Biochemist: The target is the UPF0102 protein GX907_04390 from a Clostridiaceae bacterium, possibly just one domain of it: MSDGELSKRELGRYIEDQAIEILNQRGYILIQRNWWLRSYGEIDIIMAKDQVVCFVEVRGRRMATCTDIYGGAAASLSAEKRRRLRNLATVWLRRNRPDATAELLAFAAEHDSSGRIVNWELIPIM

The starting nanobody, numbered sequentially along its chain, is: QVQLVESGGGLVQPGRSLRLSCAASGYTISSSIMAWYRQAPGKQRELVASINDDGTAGYADSVKGRFTISRDNGKNTVYLQMNSLKPEDTAVYYCNVFLSPYWGQGTQVTVSS

Backbone model:
């Protein structure tokens, strides 16, 4: 790794690990991660809180070194990405807990040059 | 008929360890997500630990680093190893097929000095 930069894959994993820890401190418990539906897509993190299954998409953005004009944690997912996540969650629920109450969430993170999360927001996906 | 039977509870001093077991019958746990919950007197039942069929485990922040959930699919049994027990861990511990109506009867864990 040149001069302390993480690969794209390593950075993504590190952001996810931090997200899991942050959410764990707020009462979420990890159920499953990187659940893959062949030929369709992946759910980053599946957690539970208060009898609710939470499907979490992790989004990370690097803060600008000089200016952060509006790269805030509130970045939204595209309509296509939201639909894909809903479909994945539906399949997971049918296979595992068809009667469970579920939420779809985006974990929007801003991170520094080392990949450490400095700001985050948890946003319901509609 | 699905039956989950917890065992291994007891009275222990702070800092000691206990290992809880949950034996399932009438239900094969190998492809299931299994969970441990606990309920202290006067409080709501709370999720403590979960383990899915690929071995991924999750823990409540209050027990992380001290408790370990595991499974033995050959014995159709789930375990909760509880180390460094604290008075705050005092509760009835329940095994559950995650988010299902299938619960064990519970086993009492009491941690007192």
């Amino acid at each position: 790794m040149s001069d302390g930069e993480l690969s794209k894959r390593e950075l993504g994993r590190y952001i996810e690990d931090q997200a899991i820890e942050i959410l764990n401190q707020r009462g979420y418990i990890l159920i499953q991660r990187n659940w893959w539906l062949r030929s369709y897509g992946e759910i980053d993190i599946i957690m539970a809180k208060d009898q609710v299954v939470c499907f979490v998409e992790v989004r990370g953005r690097r803060m600008a070194t000089c200016t952060d004009i509006y790269g805030g944690a509130a970045a939204s997912l595209s309509a296509e990405k939201r639909r894909r996540l809903r479909n994945l969650a539906t399949v997971w629920l049918r296979r595992n807990r068809p009667d469970a109450t579920a939420e779809l969430l985006a974990f929007a993170a801003e991170h520094d040059s080392s990949g450490r999360i400095v700001n985050w927001e948890l946003i319901p996906i509609m | 008929q699905v039956q989950l039977v917890e065992s291994g509870g007891g009275l222990v001093q702070p800092g000691r360890s206990l290992r809880l077991s949950c034996a399932a019958s009438g239900y094969t746990i190998s492809s299931s997500i299994m969970a441990w919950y606990r309920q202290a007197p006067g409080k709501q039942r709370e999720l403590v630990a979960s383990i899915n069929d690929d071995g991924t485990a999750g823990y409540a922040d209050s027990v992380k680093g001290r408790f370990t959930i595991s499974r033995d699919n050959g014995k159709n049994t789930v375990y909760l190893q509880m180390n460094s027990l604290k008075p705050e861990d005092t509760a009835v511990y329940y095994c559950n097929v995650f988010l299902s109506p299938y619960w064990g009867q519970g086993t009492q864990v009491t941690v007192s000095s």

Structural biologist: Every structure and binding verdict here comes from computation rather than experiment.

Biochemist: What does I33L do in the binder's CDR1?

Structural biologist: It is predicted to diminish binding. I33 rests against target I31 and W92, and its backbone hydrogen-bonds to target R97. With leucine, no reliable bound arrangement emerges. The two are equally hydrophobic, so the position of the branch probably matters. The starting design stays the reference.

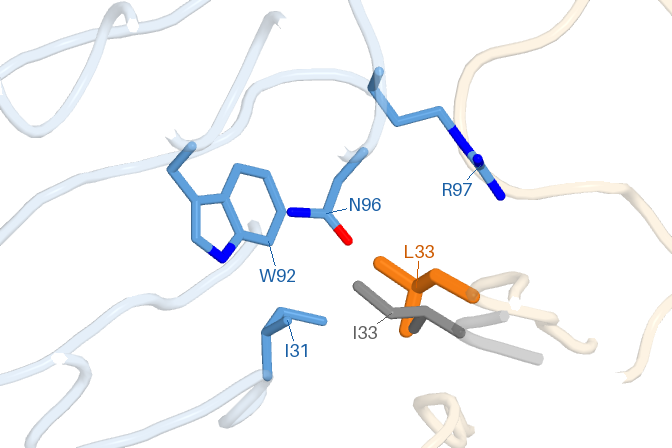
Close-up of I33L with target I31, W92, N96 and R97, showing the old side chain in gray, the new one in orange and target residues in blue. The close-ups each come from a single predicted structure, whose polar contacts are dashed; a bond that most other predictions lack is treated as absent in the text.

Biochemist: And S50M, in CDR2?

Structural biologist: The modelled interface deteriorates. Binder S50 hydrogen-bonds to the backbone of target L30, whereas the methionine variant cannot be placed with confidence. Methionine lacks the hydroxyl and may be too long to sit so near a target strand. Serine stays.

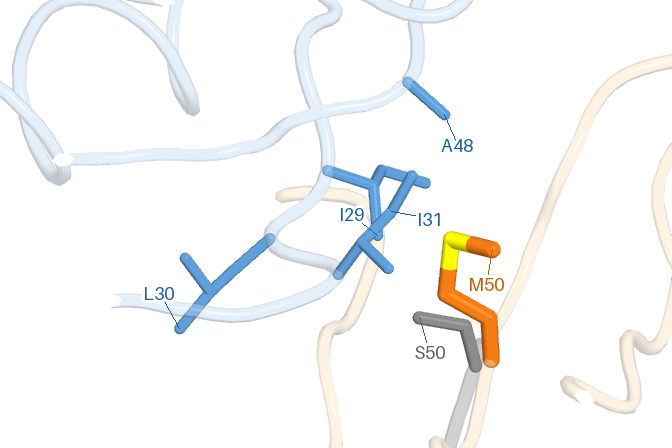
Close-up of S50M with target I29, L30, I31 and A48.

Biochemist: What about Y59N, also in CDR2?

Structural biologist: Predicted binding is essentially unchanged. Both residues reach target N24 through their own backbone, which suggests the ring is dispensable. Binder A60 picks up a contact with target I29, without net benefit, so the reference keeps tyrosine.

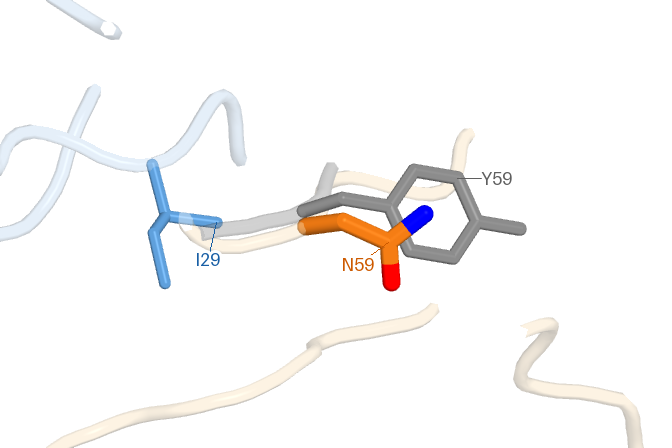
Close-up of Y59N with target I29.

Biochemist: How does A57T fare in the same loop?

Structural biologist: The modelled interface improves. Alanine and threonine both only graze target L30, so the contacts don't explain why. Threonine favors extended backbone and might steady this stretch of CDR2. This variant becomes the reference.

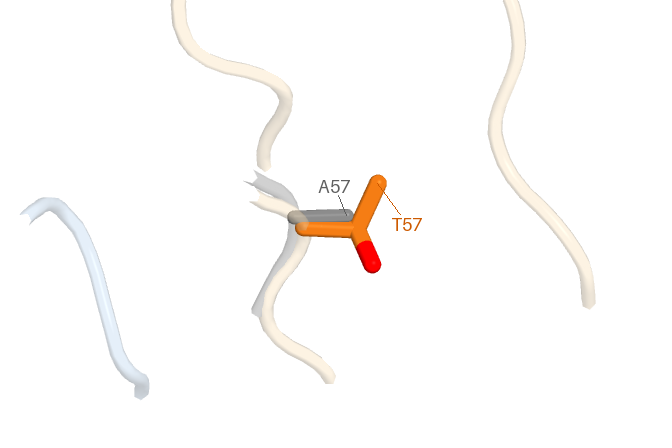
Close-up of A57T, with no target residue near enough to be drawn.

Biochemist: What happens with S50D+L99Y, spanning CDR2 and CDR3?

Structural biologist: Predicted binding is sharply reduced. In the reference, binder S50 bonds to the target L30 backbone, while binder L99 lies against target Q51 and R97 and makes a backbone hydrogen bond to R97. The variant has no trustworthy pose. Burying a charge at 50 or crowding 99 could each be costly, and this variant cannot separate them. Neither mutation is kept.

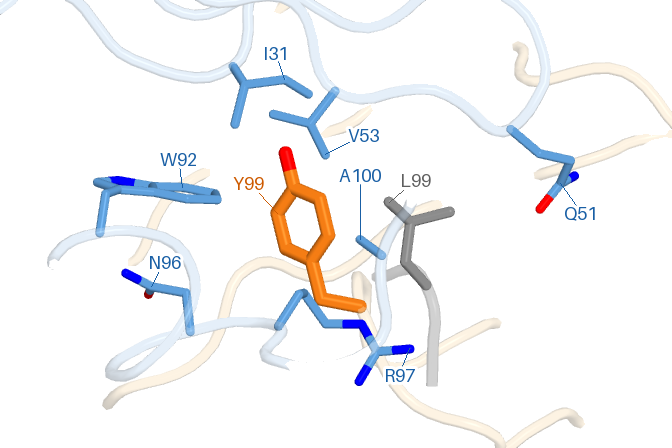
Close-up of L99Y, with the variant laid onto the earlier design's pose, among target residues including Q51, V53, W92 and R97.

Biochemist: And L99Y alone?

Structural biologist: That is predicted to diminish binding, though less than the pair, implying that S50D does harm of its own there. Tyrosine keeps target Q51 and reaches V53, but gives up both the packing and the backbone hydrogen bond with R97. The larger ring may shift the loop, so leucine remains.

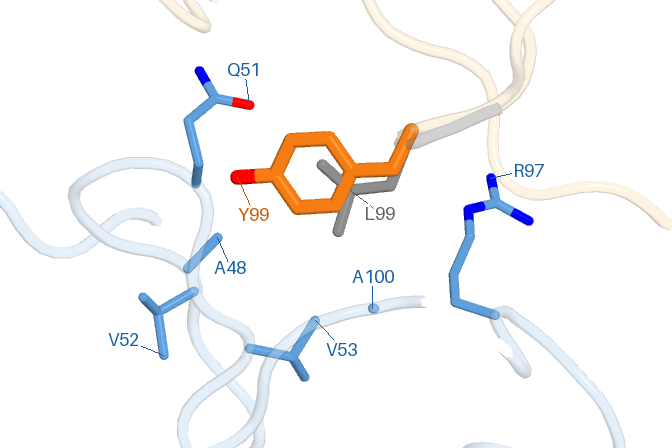
Close-up of L99Y with target residues including Q51, V53 and R97.

Biochemist: What comes of S31D+S32K in CDR1?

Structural biologist: Predicted binding is improved. Neither position holds a lasting contact with the target, before or after. The new charges might influence the loop beside binder I33, but the contacts offer no explanation, and neither mutation can be credited alone. Both join A57T in the reference.

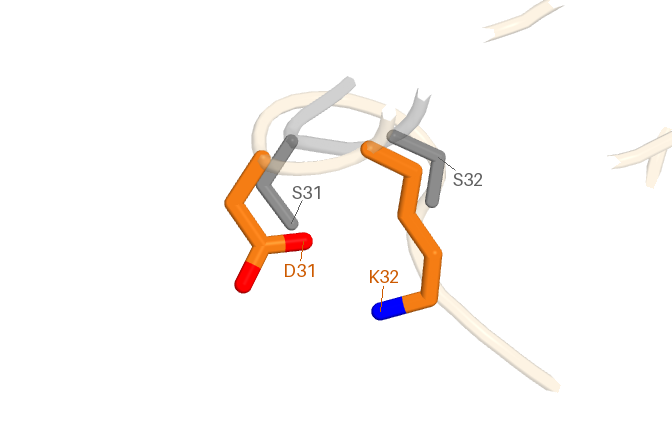
Close-up of S31D+S32K, with no target residue near enough to be drawn.

Biochemist: How about P101E in CDR3?

Structural biologist: The modelled interface deteriorates. Proline just brushes target R97, and glutamate forms no persistent contact, despite its complementary charge. Binder A60, which touches target I29 in the current reference, also loses that contact. Proline's rigidity may help shape CDR3, and it is retained.

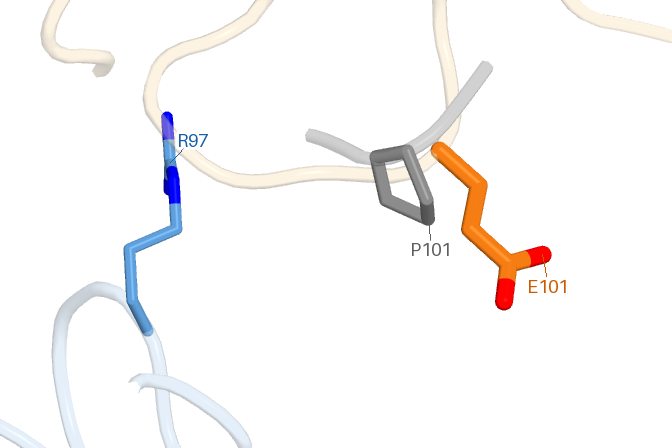
Close-up of P101E with target R97.

Biochemist: What does F98Y do, also in CDR3?

Structural biologist: It is predicted to diminish binding severely. Binder F98 nestles among target I31, A48, V53 and W92, a hydrophobic patch formed by strands and a helix. With tyrosine, the complex has no dependable pose. The added hydroxyl probably finds neither room nor a polar partner, so phenylalanine stays.

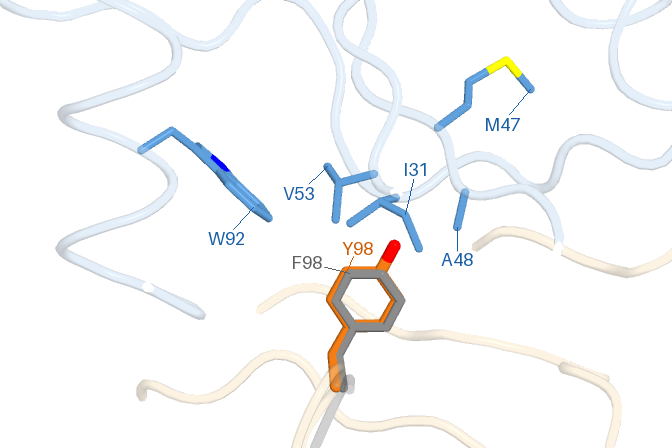
Close-up of F98Y, with the variant laid onto the earlier design's pose, among target I31, M47, A48, V53 and W92.

Biochemist: Back in CDR2, what about T57P?

Structural biologist: Predicted binding is reduced. Proline skims target L30 just as threonine does, but nearby contacts vanish: binder N52 loses its hydrogen bond to target Q32, and binder T56 comes away from L30. Proline restricts the backbone and lacks an amide hydrogen, so it plausibly distorts the loop. The reference stands.

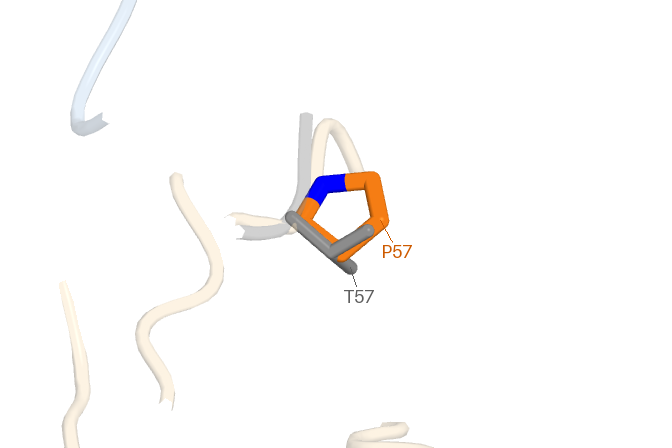
Close-up of T57P, with no target residue near enough to be drawn.

Biochemist: And T57Y?

Structural biologist: The modelled interface holds about level. Even this large ring makes only glancing contact with target L30. Tyrosine, like threonine, suits extended backbone better than alanine or proline does, so conformation may matter more than size here. Threonine is kept.

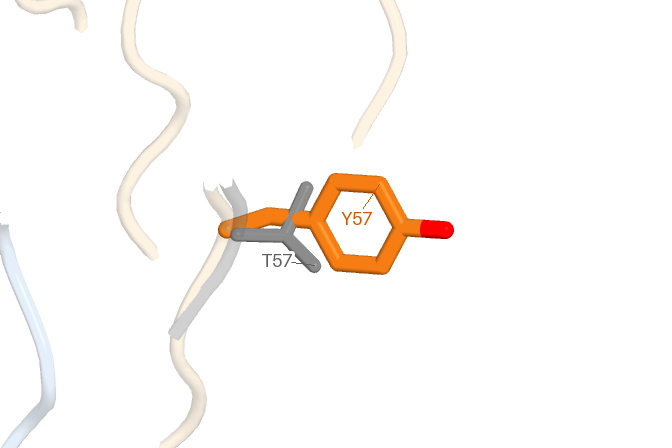
Close-up of T57Y, with no target residue near enough to be drawn.

Biochemist: What is the result of F98W?

Structural biologist: The modelled interface deteriorates badly. Phenylalanine's fit against target I31, A48, V53 and W92 gives way to an uncertain placement of the binder. Tryptophan and tyrosine both add bulk and a polar group, which suggests a snug, nonpolar site. F98 remains.

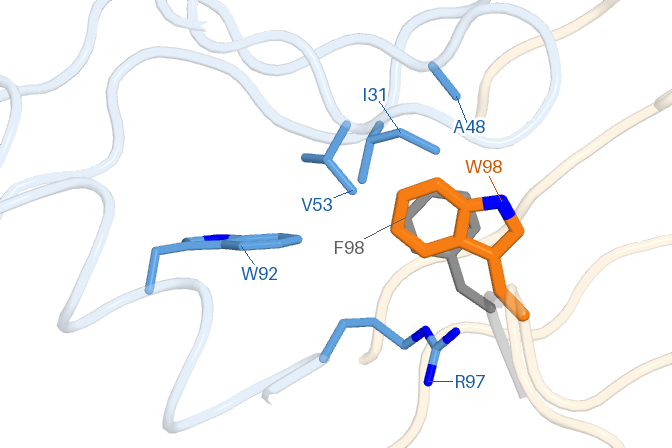
Close-up of F98W with target I31, A48, V53, W92 and R97.

Biochemist: How does L99E turn out?

Structural biologist: Predicted binding is greatly reduced. Glutamate preserves leucine's packing and backbone hydrogen bond with target R97, and binder F98 now touches R97 too, but the contact with target Q51 disappears. A carboxylate is costly to strip of water, which may make it a poor substitute near target V53. The mutation is dropped.

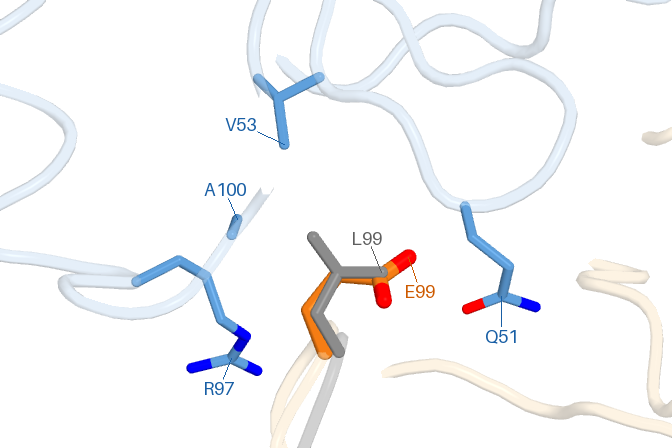
Close-up of L99E with target Q51, V53, R97 and A100.

Biochemist: What about P101Y?

Structural biologist: It is predicted to diminish binding substantially. Proline's faint contact with target R97 is exchanged for an equally faint one with target D99, too little to explain so large a change. As with glutamate, losing proline's hold on the CDR3 backbone is a plausible cause. The reference keeps P101.

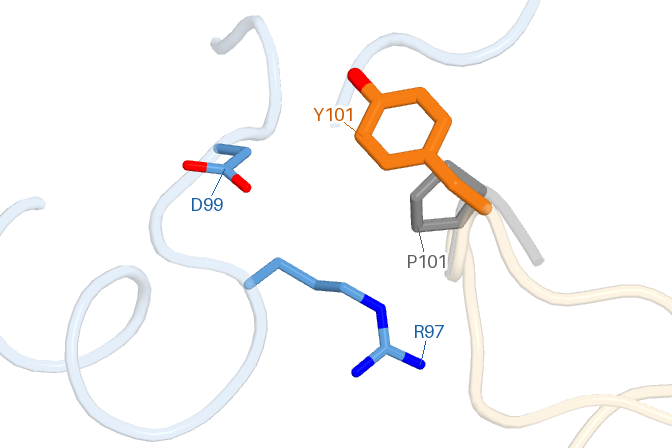
Close-up of P101Y with target R97 and D99.

Biochemist: And L99D in the binder?

Structural biologist: Again the modelled interface deteriorates steeply. Aspartate retains the packing and backbone hydrogen bond with target R97, and even adds a salt bridge to it. However, it loses target Q51, and binder N52 no longer bonds to target Q32. The ion pair apparently cannot make up for removing a hydrophobic side chain, so leucine stays.

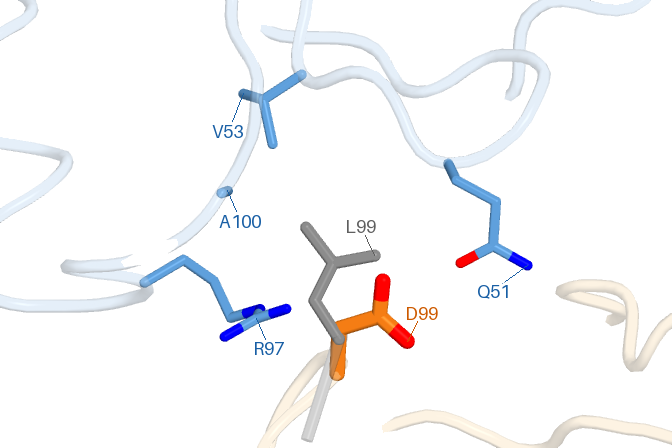
Close-up of L99D with target Q51, V53, R97 and A100.

Biochemist: What does N52S do in CDR2?

Structural biologist: It is predicted to boost binding. Asparagine hydrogen-bonds to target Q32 and the backbone of target I31, and also leans on Q32. Serine keeps only the packing against Q32, but binder D53 takes over hydrogen bonding to that residue, and binder L99 gains contact with target V53. The smaller side chain may let its neighbors settle more comfortably. This becomes the reference.

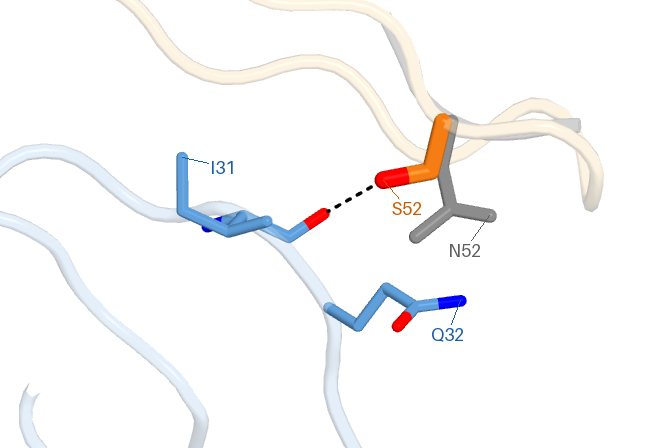
Close-up of N52S with target I31 and Q32.

Biochemist: Which design comes out best overall?

Structural biologist: The one carrying S31D+S32K+N52S+A57T. Its modelled interface is confident, and predicted binding is greatly improved over the start. Its sequence is: QVQLVESGGGLVQPGRSLRLSCAASGYTISDKIMAWYRQAPGKQRELVASISDDGTTGYADSVKGRFTISRDNGKNTVYLQMNSLKPEDTAVYYCNVFLSPYWGQGTQVTVSS

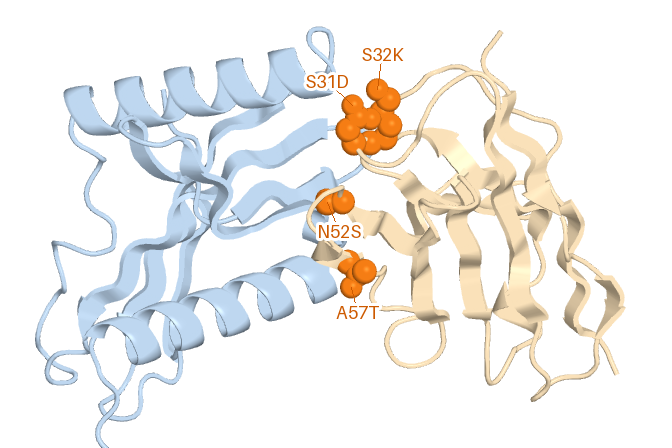
The whole final complex, with the target in pale blue, the binder in pale orange and side chains that differ from the start as orange spheres.

Biochemist: So what does this target want from a binder?

Structural biologist: The predictions favor a closely fitted hydrophobic center: binder F98 against target I31, A48, V53 and W92, isoleucine at 33 against I31 and W92, and leucine at 99 against V53 and R97.

Along the target's strand, they favor small hydroxyl side chains, with S50 bonding to the L30 backbone and S52 beside Q32, supported by binder D53 and T56. Away from close contact, they prefer threonine or tyrosine at binder position 57, proline at 101, and D31 together with K32.

The framework contributes too, though no variant probes it. Binder L47 and A60 cover target I29, and binder K64 forms a salt bridge with target E21 and a hydrogen bond to N24, while binder D61 sits near the like charge of E21. Binder position 59 reaches N24 through its backbone and accepts tyrosine or asparagine.

The predictions argue against larger, more polar rings at binder position 98, acids or tyrosine at 99, leucine at 33, methionine and probably aspartate at 50, proline at 57, and glutamate or tyrosine at 101. Above all, they discourage trading a good hydrophobic fit for a charge aimed at target R97.